The target is Mediator of RNA polymerase II transcription subunit 20 (mdt-20) from Caenorhabditis briggsae.

Target sequence: MGVSWVFEAEQTAKSVERILEGIGAELMGQFQVDVIPYNPATPSTDYATNIVMHHSKCPQSTFSICPKTDFRVSPKAVCDRGFDLILGKLAGGLVIDNAGKIEINGNEYNIHSDWTVRVGTATQGTTVKGVVVEVEYDPTVIIVQCREMMAEFIKQVFNKYHETQPEIFKITEKPERYSTLDTMWQYLQIAAKLRKKT

Starting antibody Fv, numbered sequentially along each chain: VH: EVQLVQSGAEVKKPGATVKISCKVSGYTFTDYYMNWVQQAPGKGLEWMGWVDPEDGETDVAEKFQGRVTITADTSTDTAYMELSSLRSEDTAVYYCARGEYYWGSWFDPWGQGTTVTVSS VL: DIQMTQSPSSLSASVGDRVTITCKASQSISSYVDWYQQKPGKAPKLLIYAASSLQSGVPSRFSGSGSGTDFTFTISSLQPEDIATYYCQQSYSTPYTFGGGTKVEIK

Nothing here was measured: all structures and binding effects are a model's predictions.

Variant heavy S105->D is predicted to be affinity-preserving. Neither it nor the starting antibody can be placed reliably on the target, so there are no contacts to compare. The starting antibody remains the parent.

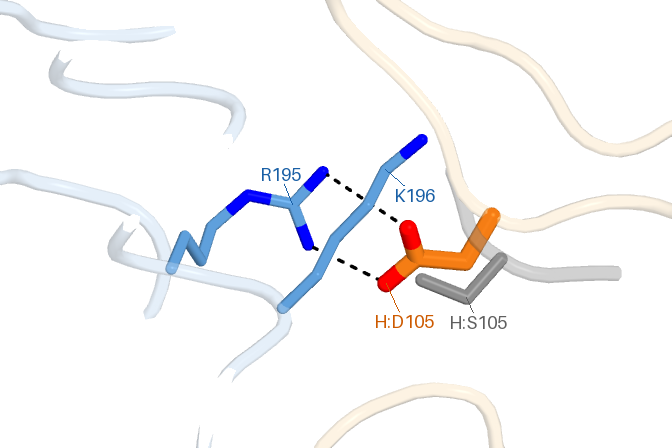
Heavy S105->D is shown with the old side chain in gray, the new one in orange, and target R195 and K196 in blue. Each close-up shows one of several predicted models, with close polar atoms joined by dashes; the text follows the consensus of the predictions, so the two can differ.

Heavy E54->R/S105->D is expected to improve binding greatly. A defined pose emerges, with heavy R54 hydrogen-bonding to target Q189 and heavy D105 forming salt bridges with target R195 and K196. Aspartate suits these basic helix residues, but it was insufficient alone, so the arginine appears to matter, by itself or in combination. This variant becomes the parent.

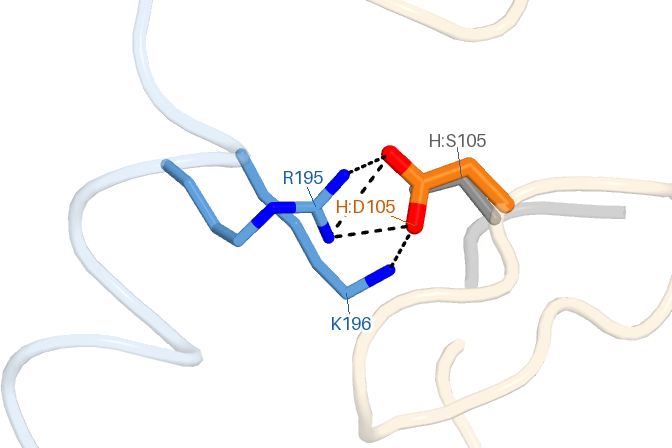
Heavy S105->D is shown with target R195 and K196.

Engineered into the parent, heavy E100->D/W103->Y and light S52->M/S53->L loosen predicted binding sharply. Heavy W103 lay against target V35, P37, I51, L188, A191, A192 and R195, and hydrogen-bonded to the backbone of target G100. The tyrosine instead sits by target A48, T49 and P67, and the pose shifts. Heavy position 100 keeps its backbone bond to target K196, while the light mutations trade faint contacts around target P43 for others at P40, A41 and V95. Vacating the tryptophan's hydrophobic pocket is the likeliest cause, though it is not isolated.

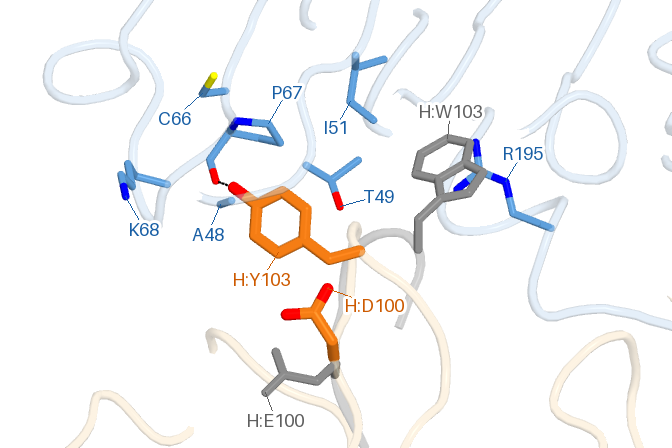
Heavy W103->Y/E100->D is shown with target residues including T49, I51, P67 and R195.

For heavy Y33->A/R54->F with light Y32->L/P95->A, computed binding is far lower. Heavy Y33 had rested on target K196, heavy R54 had bonded to target Q189, light Y32 had bonded to target D97, and light P95 had grazed target T198. These contacts disappear as the antibody moves and heavy F54 settles against target T164 to E167 and K170. Removing several polar and aromatic contacts together probably undermines the original pose.

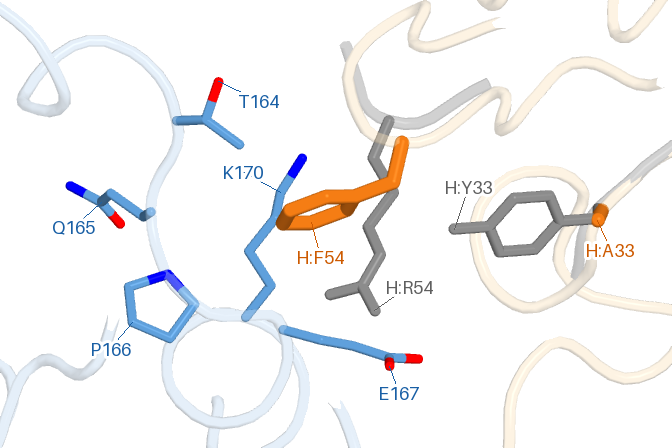
Heavy R54->F/Y33->A is shown with target T164 to E167 and K170, with the parent laid onto the new pose.

With heavy G99->D/E100->L/W106->Y/P109->Y and light S93->E, binding is expected to increase slightly relative to the parent. In CDR-H3, D99 gains a salt bridge to target K196 where glycine had no stable contact. However, heavy L100 loses the backbone bond to that lysine, and heavy Y106 loses the packing on target Y47. Heavy Y109 stays clear of the target, and light E93 brushes target T127. The new charge pair may outweigh the losses, and all five mutations carry forward.

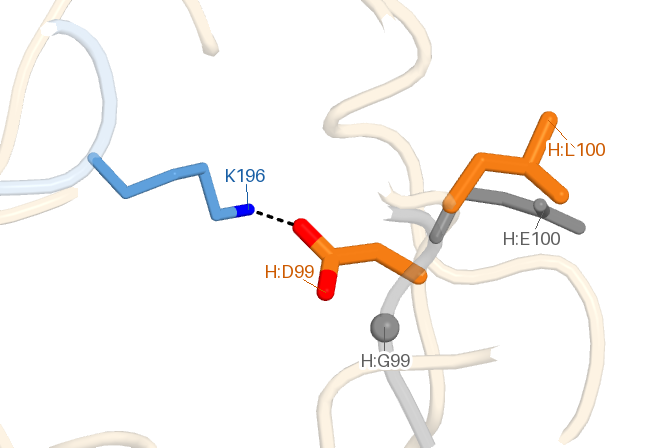
Heavy E100->L/G99->D is shown with target K196.

Here heavy V60->Y/G104->S/Y109->P with light E93->D is examined. Predicted binding is diminished. Heavy S104 adds a hydrogen bond to target T49 and light D93 a salt bridge to target K129, while heavy positions 60 and 109 make no lasting contact. Elsewhere, heavy R54 approaches the like-charged target K193, and heavy W103 loses contact with target L188. These costs may exceed the gains.

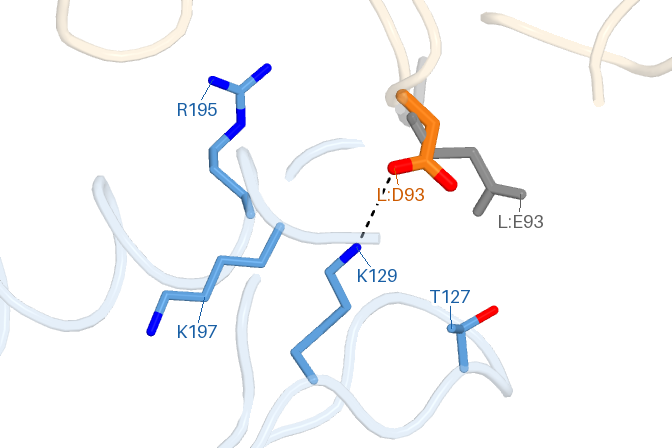
Light E93->D is shown with target T127, K129, R195 and K197.

Variant heavy V60->Y/L100->R with light E93->D is modelled as affinity-preserving. Heavy R100 hydrogen-bonds to target T49, where leucine only skimmed target K196, and light D93 again pairs with target K129. The extra polar contacts bring no clear benefit, so the parent stays.

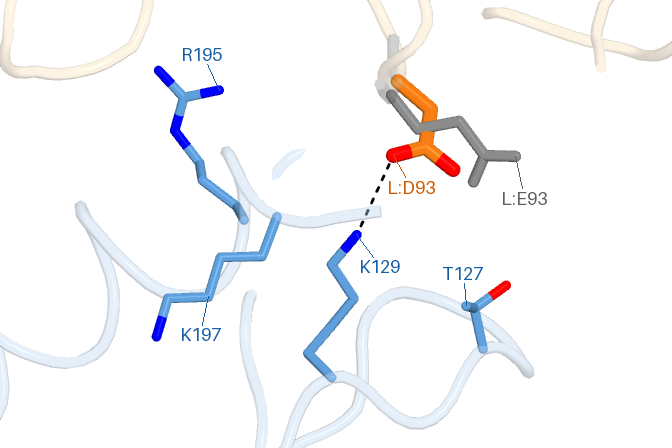
Light E93->D appears alongside target T127, K129, R195 and K197.

Heavy V60->Y/G104->S/Y109->P is expected to leave binding about as it is. Heavy S104 gains only marginal contact with target T49 and R195, and the other two positions remain off the interface. The same mutations fared worse together with light E93->D, which suggests that this aspartate can carry a cost in some backgrounds despite its salt bridge.

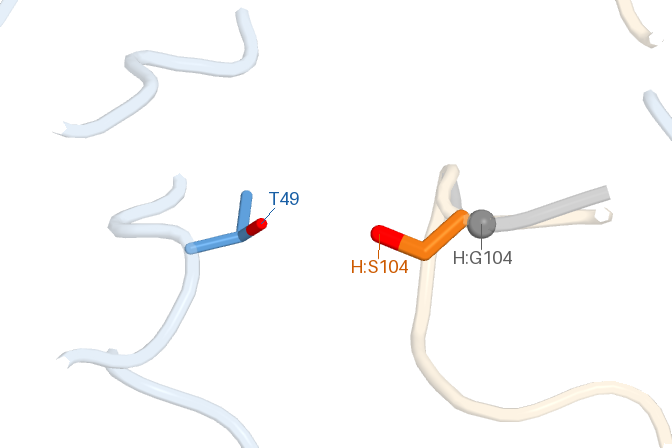
Heavy G104->S is shown with target T49.

Introduced into the parent, heavy L100->R/Y101->P/G104->S/Y106->W/Y109->P tightens modelled binding. Heavy R100 recovers the backbone bond to target K196, and the restored heavy W106 again lies against target Y47. Heavy P101 and S104 touch the target only lightly, and heavy P109 makes no steady contact. Light Y92 also gains hydrogen bonds to target A99 and R195. A better-seated CDR-H3 is a plausible explanation, but no single mutation can be credited. This variant becomes the parent.

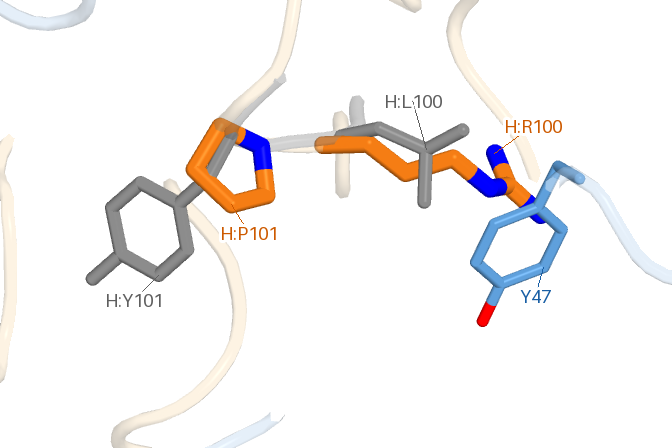
Heavy L100->R/Y101->P is shown with target Y47.

For heavy V60->Y/P109->Y with light E93->D, predicted binding is steady. Neither tyrosine engages the target. Light D93 exchanges a glancing contact with target T127 for the salt bridge to K129, perhaps offset by the loss of backbone bonds from heavy R100 and light Y92.

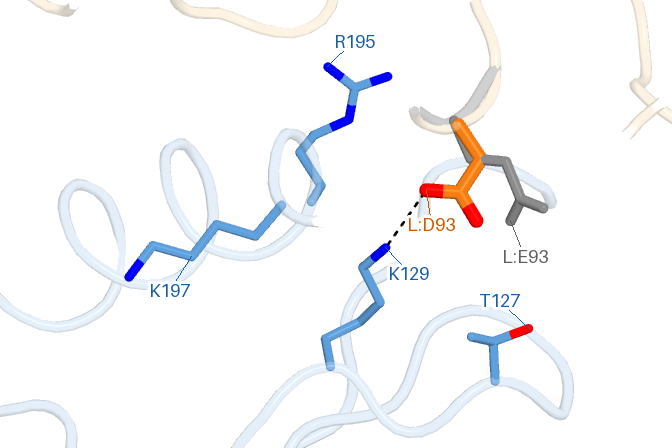
Light E93->D is drawn with target T127, K129, R195 and K197.

Once heavy V60->Y/P101->Y and light E93->D are in place, binding is expected to stay level with the parent. Heavy Y60 just reaches target T198, and heavy Y101, like the proline, only skims the helix around target A192. Light D93 pairs with target K129, while the backbone bond of light Y92 moves from target R195 to Q124. The proline therefore seems dispensable.

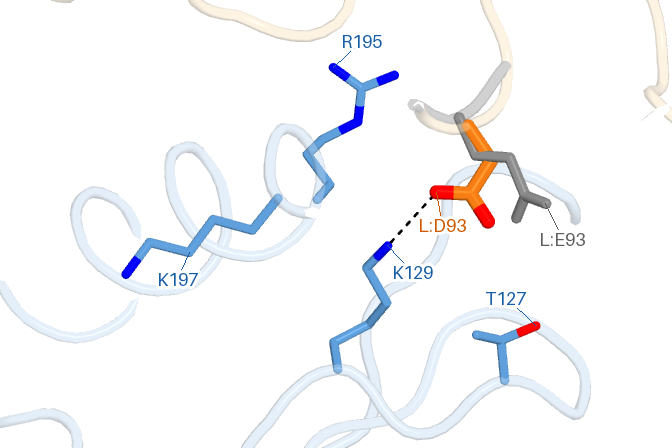
Light E93->D is pictured with target T127, K129, R195 and K197.

Next, heavy R100->M/W103->E is examined. Computed binding is greatly diminished, and no reliable pose remains. In the parent, heavy R100 bonds through its backbone to target K196 and heavy W103 fills the hydrophobic pocket. Position 100 has accepted quite different side chains, so the likelier cause is replacing the large ring at 103 with a carboxylate, which is costly to bury.

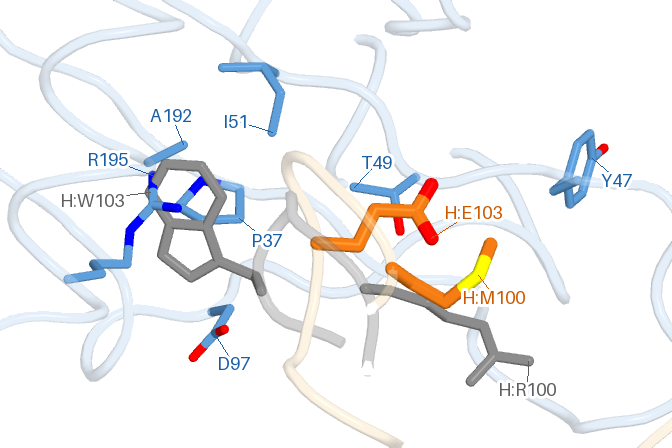
Heavy W103->E/R100->M is shown with target residues including P37, I51, A192 and R195.

Variant heavy V60->Y with light E93->D is predicted to be affinity-preserving. The framework tyrosine, like the valine before it, has no stable target contact. Light D93 gains its salt bridge to target K129 as light Y92 loses its backbone bond to target R195, possibly an even trade. The parent is kept.

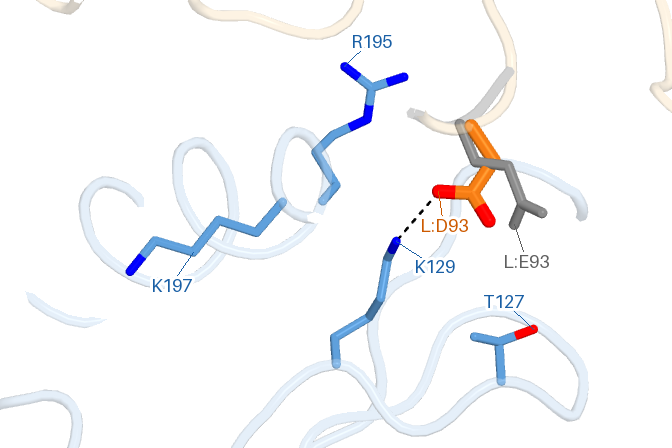
Light E93->D is displayed with target T127, K129, R195 and K197.

Heavy P101->F is expected to leave binding essentially unchanged. Proline grazed target A192 and K196, and phenylalanine grazes only A192. Heavy Y102 gains packing on target L188 and heavy S104 a hydrogen bond to target T49, without clear benefit. Position 101 probably touches too little of the target to be selective.

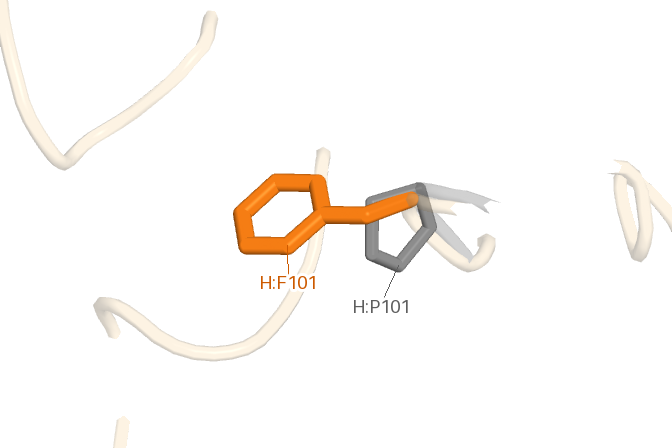
Heavy P101->F is shown, with no target residue near enough to draw.

The best design overall carries heavy E54->R/G99->D/E100->R/Y101->P/G104->S/S105->D and light S93->E. Its interface is modelled with confidence, and its predicted binding is far better than that of the starting antibody.

Final sequence: VH: EVQLVQSGAEVKKPGATVKISCKVSGYTFTDYYMNWVQQAPGKGLEWMGWVDPRDGETDVAEKFQGRVTITADTSTDTAYMELSSLRSEDTAVYYCARDRPYWSDWFDPWGQGTTVTVSS VL: DIQMTQSPSSLSASVGDRVTITCKASQSISSYVDWYQQKPGKAPKLLIYAASSLQSGVPSRFSGSGSGTDFTFTISSLQPEDIATYYCQQSYETPYTFGGGTKVEIK

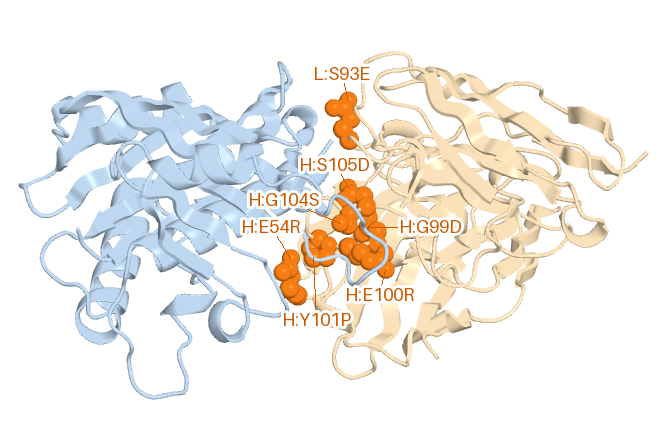
The whole complex is shown with the target in pale blue, the antibody in pale orange, and side chains that differ from the start as orange spheres.

Against this target, the predictions favor tryptophan at heavy 103, filling the pocket lined by target V35, P37, I51, L188 and A192. They also favor acidic side chains around the target's basic C-terminal end: heavy D99 and D105 at target K196, heavy D105 also at R195, and heavy D52, D55 and E57 at K193. Arginine is preferred to glutamate at heavy 54 alongside D105, although the final contacts do not explain why.

Aromatic residues complete the modelled interface. Heavy Y33 and W50 and light Y96 meet target K196, heavy Y102 meets Q189, heavy W106 meets Y47, light Y32 meets D97, and light Y92 meets A99 and Q124. The smaller polar residues heavy D59 and light T94 hydrogen-bond to the target's terminal T198.

The predictions disfavor variants that replace heavy W103, or that strip heavy Y33, heavy R54 and light Y32 together. They show little to gain from the side chains tried at heavy 60, 101 and 109, or from a salt bridge between light 93 and target K129.